Editing an antibody against a Nocardia cold-shock protein

Our target is a cold-shock protein from Nocardia: MDRDEVLSSLSNGRFVVVKGMVKWYDEAREFGFIDALDGGPDYLVEAEDLIGCGGRLSAGRIVEFDVTVVPKGPRALRVRAV

We start from this antibody Fv, with each chain numbered sequentially: VH: EVQLQQSGPELVKPGASVKMSCKASGYTFTHYFTHWVKQKPGQGLEWIGYIATRIDFIKYNEKFKGKATLTSDKSSSTAYMELSSLTSEDSAVYYCARSSGMEYWGQGTLVTVSA VL: DIVMTQSPATLSVTPGDRVSLSCRASQSIDRGLHWYRQKSHESPRLLIKYVSFRLSGIPSRFSGSGSGSDFTLSINSVEPEDVGVYYCQNDNYGSLTFGSGTKLEIK

Predicted structure:
């Protein structure tokens, strides 16, 4: 699914599962960014959207997540290590 | 269509500074990181740094701290790089590239440092 | 810093050959490993990202594999338009480094 199809799916209220790699995650600030495997946008991830391991993500982890768009831009939801 | 249009070639004197631009179109500029890469003629690629334009977060290759300064203007969807205290070692083509790997590349800006 | 070592430096082949380009990291890394081709006087082009994900528009004769510290770009049947310099790139742990490149030539 390319970037335009992902964004169109979000406008219809559907969630799309995406794989990506954690670029960085700042534990003190409780947010980070994920690089989409399929060439989509960079997704913001926040501590409240992590599933599992105590609200932490290491750079370089491969994750799966659902996507949405908020006023701040694309956001990763239900982020989990694979 | 995604495009990164870079500013034209620069001929500059040692010790001077140069600022080059990378104008993004065909995508939402703040949704992607913008990278900068150096390539001397006939040589390999060197990563300079990126700017996460959404939050103005900048990461530099340590080798280029103090040499390169990355900025951006969200309203014009343009990334900038300034190189300071130029020497002949700075003569190269400089590329900007958009993240997800570096999937989209500008055409490069040739910088020639000559006395 | 993670050093990316590519071999061979130059690879001369006949069209139709199957070739493998090696990229070795100085330590074990995760899957943030990308491959680019640069033709003369052009910007680099991303072929494969995250070890094995081929981008849209890249011919199926290109494939990537590997893990740990050893990674390979394979071209199943080389065509004349495949000439250029191939770079691997480490994109793990917040520090990005390119390999030195492998120049692919047609005999």
């Amino acid at each position: 699914m390319d970037r335009d199809e992902v964004l169109s799916s979000l406008s219809n209220g559907r969630f799309v599962v995406v794989k990506g790699m954690v670029k960085w995650y700042d534990e003190a600030r409780e947010f980070g960014f994920i690089d989409a495997l399929d060439g989509g946008p960079d997704y913001l991830v926040e501590a409240e959207d992590l599933i599992g391991c105590g609200g932490r993500l290491s750079a370089g982890r491969i994750v799966e997540f659902d996507v949405t768009v908020v006023p701040k831009g694309p956001r990763a939801l239900r982020v989990r290590a694979v | 269509e995604v495009q990164l249009q870079q500013s034209g070639p620069e001929l500059v004197k040692p010790g001077a500074s140069v600022k080059m631009s990378c104008k993004a179109s065909g995508y939402t500029f703040t949704h992607y990181f913008t990278h900068w890469v150096k390539q001397k003629p006939g040589q390999g690629l060197e990563w300079i740094g990126y700017i996460a334009t959404r939050i103005d977060f900048i990461k530099y290759n340590e080798k280029f701290k103090g040499k390169a300064t990355l900025t951006s203007d969200k309203s014009s969807s343009t990334a900038y790089m300034e190189l300071s205290s130029l020497t002949s070692e700075d003569s190269a083509v400089y590329y900007c590239a958009r993240s997800s790997g570096m999937e989209y590349w500008g055409q490069g800006t040739l910088v020639t440092v000559s006395a | 810093d993670i050093v990316m070592t590519q071999s061979p430096a130059t690879l001369s082949v006949t069209p139709g050959d199957r070739v493998s380009l090696s990229c070795r990291a100085s330590q074990s890394i995760d899957r943030g490993l990308h491959w680019y081709r640069q033709k003369s006087h052009e910007s680099p082009r991303l072929l494969i990202k995250y070890v094995s994900f081929r981008l849209s528009g890249i011919p199926s004769r290109f494939s990537g594999s590997g893990s740990g510290s050893d990674f390979t770009l394979s071209i199943n049947s080389v065509e004349p338009e495949d000439v250029g310099v191939y770079y691997c790139q480490n994109d793990n742990y917040g520090s990005l480094t390119f390999g030195s490149g492998t120049k692919l030539e047609i005999k």

The structures and binding outcomes here are computational estimates, and none has been measured.

Round one is heavy R54M, in CDR-H2. The arginine lies against target F33, L44, K72 and G73 and hydrogen-bonds to the backbone of K72 and P74. My guess, going by the prediction, is that R54M strengthens binding, and this becomes our working design. Methionine gives up the hydrogen bonds and rests on target F33, K72, G73 and P74, while heavy A52 also meets F33. A flexible nonpolar chain may suit that surface, though contacts shift elsewhere too.

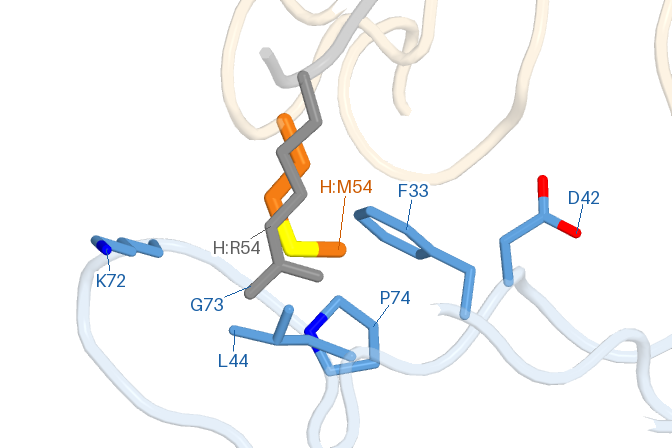
Heavy R54M is shown near target F33, K72 and P74, with the old side chain gray, the new one orange and target residues blue. Each close-up shows one of several predicted models, with close polar atoms joined by dashes; some don't hold up in repeat predictions, and the text doesn't count them.

Round two is light Y50N, in CDR-L2. The tyrosine covers target M21, D35 and L37 and hydrogen-bonds to D35. Against this target, Y50N is predicted to be unfavorable, so we keep tyrosine. Asparagine preserves the hydrogen bond but loses the packing, which suggests that reach and surface coverage matter here.

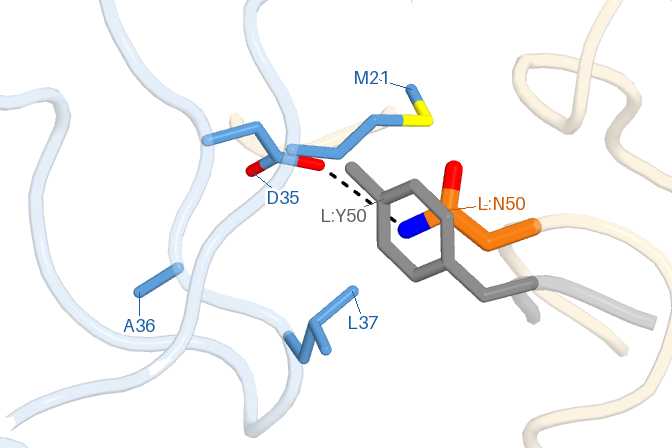
Light Y50N is shown beside target M21, D35 and L37.

Round three pairs heavy S100I, in CDR-H3, with light F53I, in CDR-L2. The serine hydrogen-bonds to target D35, and the phenylalanine just grazes target L37. This variant's predicted affinity decreases sharply, and we keep neither edit. The modelled complex is too uncertain to tell us the new contacts. A branched nonpolar residue might fit badly in the serine's polar surroundings, but this round alone cannot separate the edits.

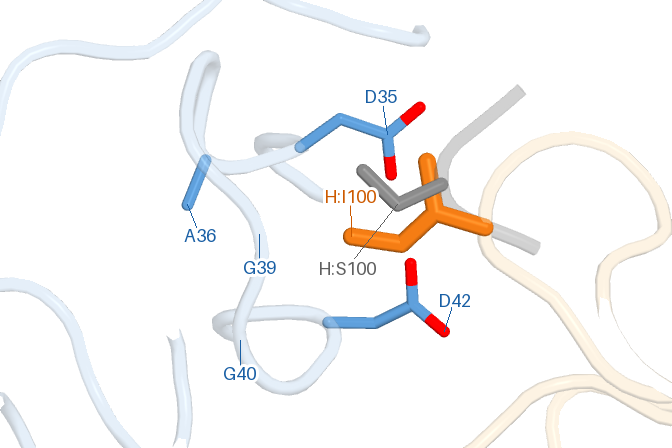
Heavy S100I is shown near target D35, A36 and D42.

Round four is heavy S99G, in CDR-H3, where the serine hydrogen-bonds to target D42. S99G is a predicted gain for binding, and it joins the working design. Glycine itself hardly reaches D42, but its neighbor, heavy S100, now lies against target K23 and D35 and makes a backbone hydrogen bond to K23. Probably the smaller, more flexible residue lets the loop settle better.

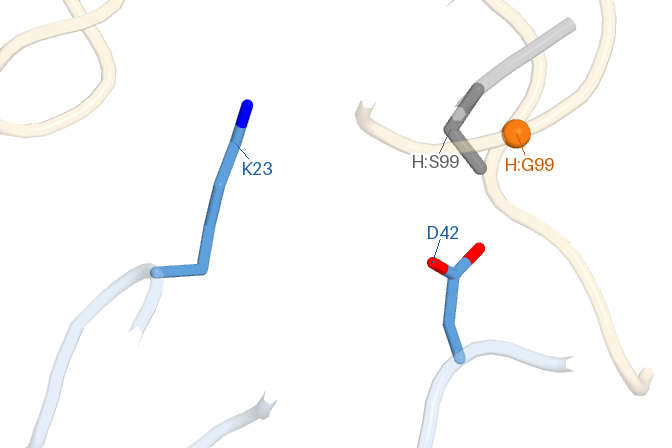
Heavy S99G is shown with target K23 and D42.

Round five is light L96Y, in CDR-L3, where the leucine has no consistent contact with the target. The model's output is essentially unaltered binding, so leucine stays. The tyrosine does reach target K23, but that extra contact apparently adds little.

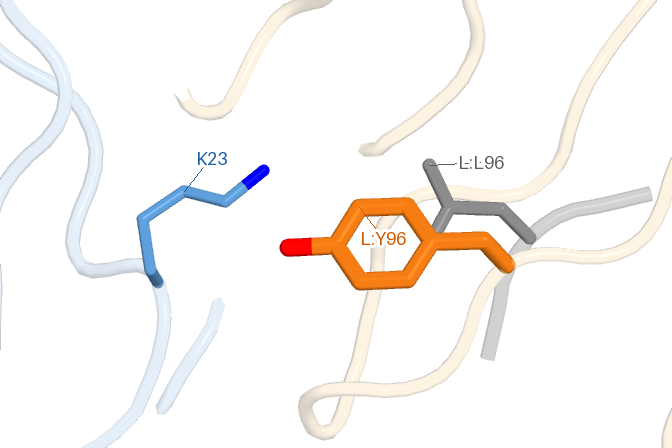
Light L96Y is shown with target K23.

Round six takes light F53I alone. In the current working design, the phenylalanine rests on target L37. My guess from the modelling is that F53I leaves binding about unchanged, and we don't adopt it. Isoleucine also meets L37, so either nonpolar side chain seems adequate. That makes heavy S100I the likelier cause of the loss in round three, although its loop has since acquired a glycine.

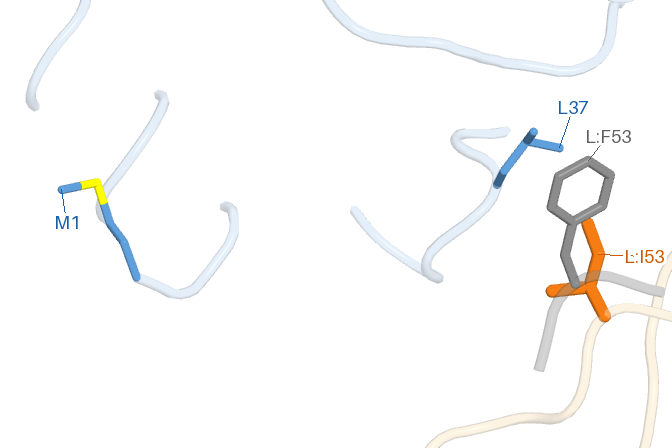
Light F53I is shown with target M1 and L37.

Round seven is heavy F33L, in CDR-H1. This phenylalanine sits against the target's own F33 and D42, and its backbone hydrogen-bonds to D42. For this target, F33L is computed to be strongly unfavorable, and we drop it. Leucine keeps the backbone bond and the contact with target F33 but no longer covers D42, and heavy S100 loses its hydrogen bond to target D35. I infer that the flat ring fills this space in a way leucine cannot.

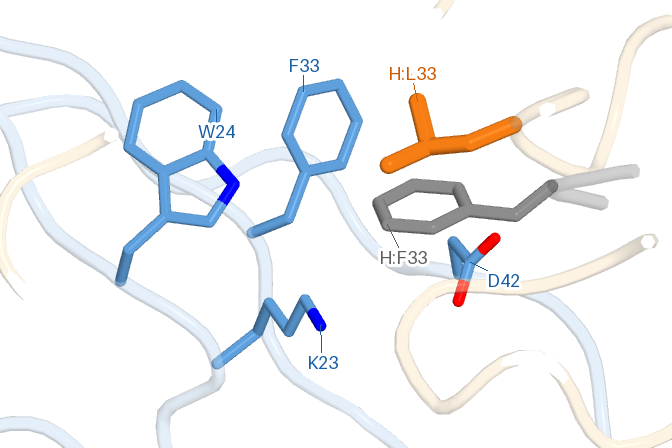
Heavy F33L is shown among target K23, W24, F33 and D42.

Round eight is light L55Q, in CDR-L2, at a leucine with no lasting target contact. The variant's predicted affinity is roughly maintained, and the working design stays put. Glutamine doesn't engage the target either, which probably explains the indifference, despite a few shifted heavy-chain contacts.

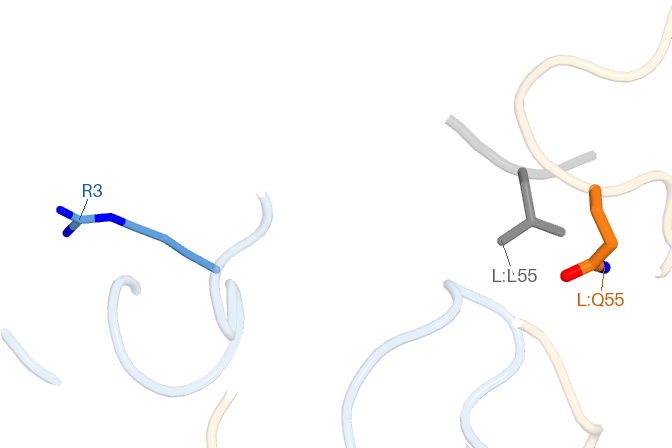
Light L55Q is shown with target R3.

Round nine is heavy F33Y, at the ring that lies against target F33 and D42. F33Y is a predicted loss for binding, so phenylalanine stays. Tyrosine retains those contacts and the backbone bond, and even adds a hydrogen bond to target W24. The contacts don't explain the loss; perhaps burying the hydroxyl costs more than its bond repays.

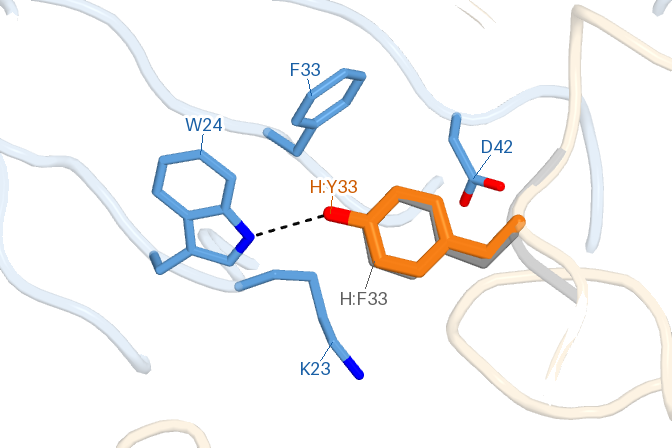
Heavy F33Y is shown among target K23, W24, F33 and D42.

Round ten combines heavy A52I, in CDR-H2, with light G32M, in CDR-L1. The alanine touches target F33, while the glycine has no regular partner on the target. The model's output is improved binding, and both edits enter the working design. Isoleucine stays on F33, and methionine reaches target K23, A59 and G60. Fuller packing on the ring and a newly covered patch could each help, but we can't divide the credit.

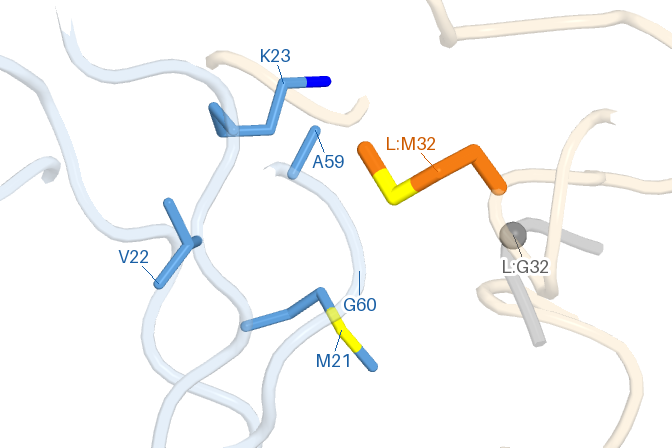
Light G32M is shown near target K23, A59 and G60.

Round eleven is heavy I52T, replacing the isoleucine that now sits on target F33. My guess, based on the computation, is that I52T weakens binding, so we keep isoleucine. Threonine only brushes the ring, and heavy M54 trades its contact with target K72 for D42. A smaller, more polar side chain probably covers the aromatic surface less well.

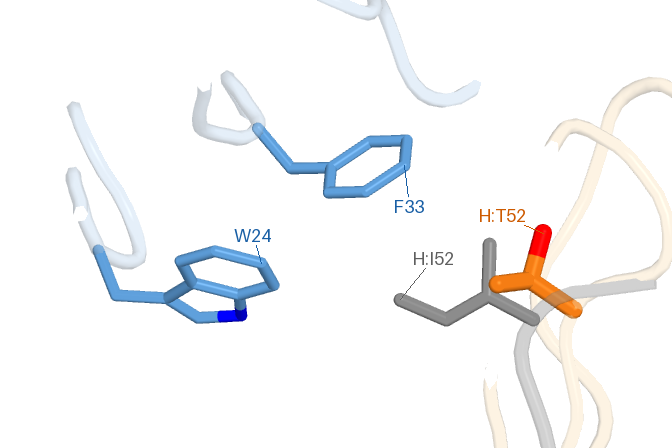
Heavy I52T is shown with target W24 and F33.

Round twelve makes two edits in CDR-H1, heavy T28E and Y32M. The threonine has no stable target contact, and the tyrosine lies over target G40 and P41. Against this target, the pair is predicted to be unfavorable, and neither is kept. Glutamate finds no partner, and methionine holds only P41. Heavy H31 and F33 also lose their backbone hydrogen bonds to target D42. The ring may help position this loop, though the added charge could also contribute.

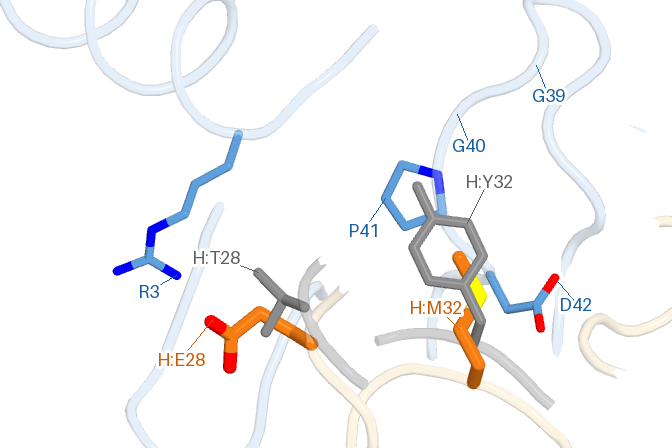
Heavy Y32M and T28E are shown with target G40, P41 and D42.

Round thirteen brings together heavy I52M, I55P and F57L, all in CDR-H2, and light F53M. Beforehand, heavy I52 touches target F33, heavy I55 touches F31 and F33, heavy F57 touches W24, and light F53 touches L37. The variant's predicted affinity is about maintained, and we leave the working design alone. Both methionines keep their predecessors' partners. Proline loses target F31, while leucine spans W24, F31 and F33. This aromatic patch seems to accept different nonpolar coverings, although gains and losses may be cancelling.

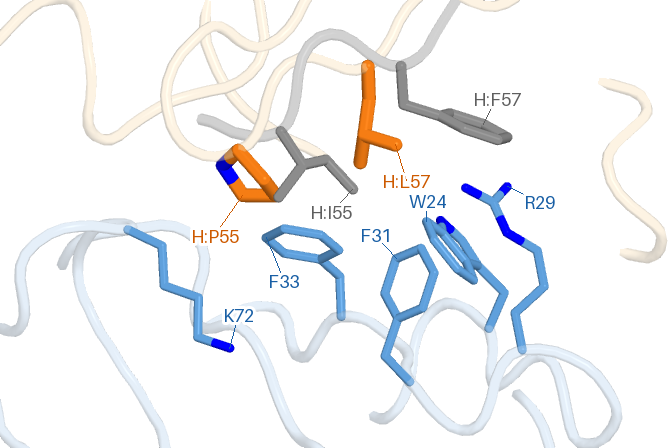
Heavy F57L and I55P are shown with target W24, F31 and F33.

Round fourteen is heavy T28Y with heavy Y32F. Again, the threonine has no regular partner, and the tyrosine covers target G40 and P41. The pair is close to binding-neutral in the prediction, and we don't carry it forward. Position 28 remains unengaged, and phenylalanine keeps both contacts. That suggests the ring at heavy 32 matters more than its hydroxyl.

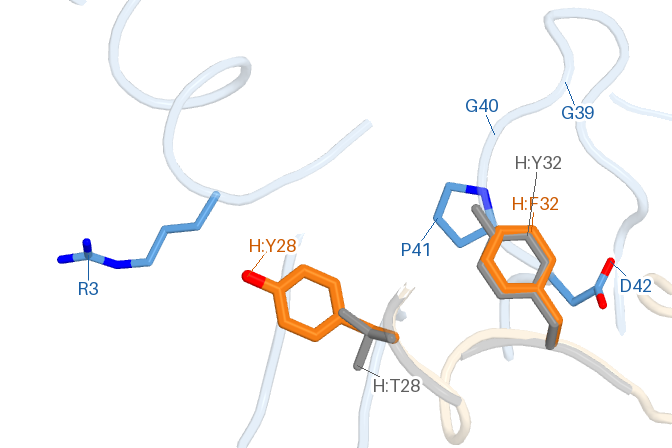
Heavy Y32F and T28Y are shown with target G40, P41 and D42.

Round fifteen combines heavy H31W, M54R and S100A with light Y50Q. The histidine, in CDR-H1, touches target P74 and pairs backbone to backbone with D42. The methionine lies on target F33, K72, G73 and P74. The serine touches target K23, bonds through its backbone to K23 and D42, and has a further hydrogen bond to D42. The tyrosine covers target M21, D35 and L37 and bonds to D35. The model's output is improved binding, and all four edits join the working design.

Tryptophan keeps the backbone pairing and spreads over target R3, P41, V69 and P74. Arginine, restored to its starting position, touches target F33 and bonds to the backbone of D42 and P74. Alanine keeps the serine's backbone bonds and sits against target K23 and D35. Glutamine reaches target M21 and I62 and bonds to the backbone of G60, supplying packing that the shorter asparagine lacked. The broad tryptophan ring is a plausible contributor, but no edit is isolated, so we can't say that arginine now beats methionine.

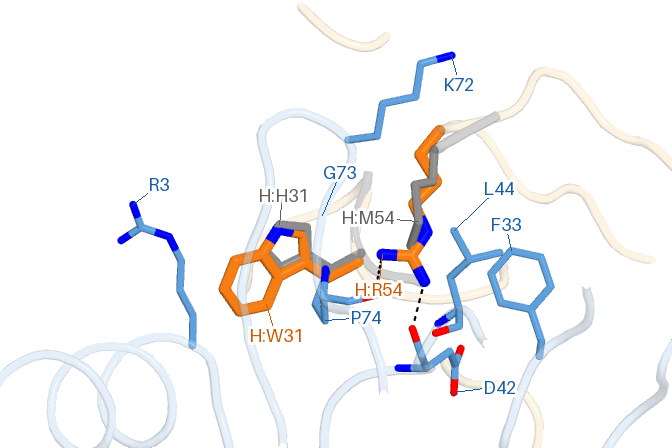
Heavy H31W and M54R are shown with target R3, F33, D42 and P74.

That gives us the best design overall, predicted to bind far better than the start. It carries heavy H31W, A52I, S99G and S100A, with light G32M and Y50Q: VH: EVQLQQSGPELVKPGASVKMSCKASGYTFTWYFTHWVKQKPGQGLEWIGYIITRIDFIKYNEKFKGKATLTSDKSSSTAYMELSSLTSEDSAVYYCARGAGMEYWGQGTLVTVSA VL: DIVMTQSPATLSVTPGDRVSLSCRASQSIDRMLHWYRQKSHESPRLLIKQVSFRLSGIPSRFSGSGSGSDFTLSINSVEPEDVGVYYCQNDNYGSLTFGSGTKLEIK

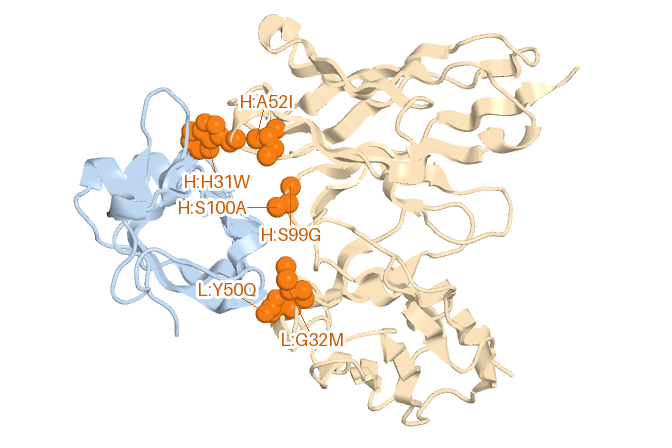
The final complex is shown with the target pale blue, the antibody pale orange and the side chains that differ from the start as orange spheres.

So what does this target want? The predictions favor nonpolar cover over target F31 and F33, with phenylalanine at heavy 33 and substantial hydrophobic side chains at heavy 52 and 55. They favor backbone hydrogen bonds to target D42 from heavy 31, 33 and 100, with a ring at heavy 32 over target G40 and P41, and possibly a large ring at heavy 31. Near target K23, they favor glycine at heavy 99 and a small residue at heavy 100. Heavy 54 can be methionine or arginine, perhaps depending on its neighbors. At light 32 and 50, the best design has side chains long enough to reach the surface around target M21 and G60, and at light 53 a nonpolar residue on target L37 seems sufficient.

The predictions argue against leucine or tyrosine at heavy 33, short polar residues at heavy 52 or light 50, and probably branched bulk at heavy 100 or anything that pulls the CDR-H1 backbone away from target D42.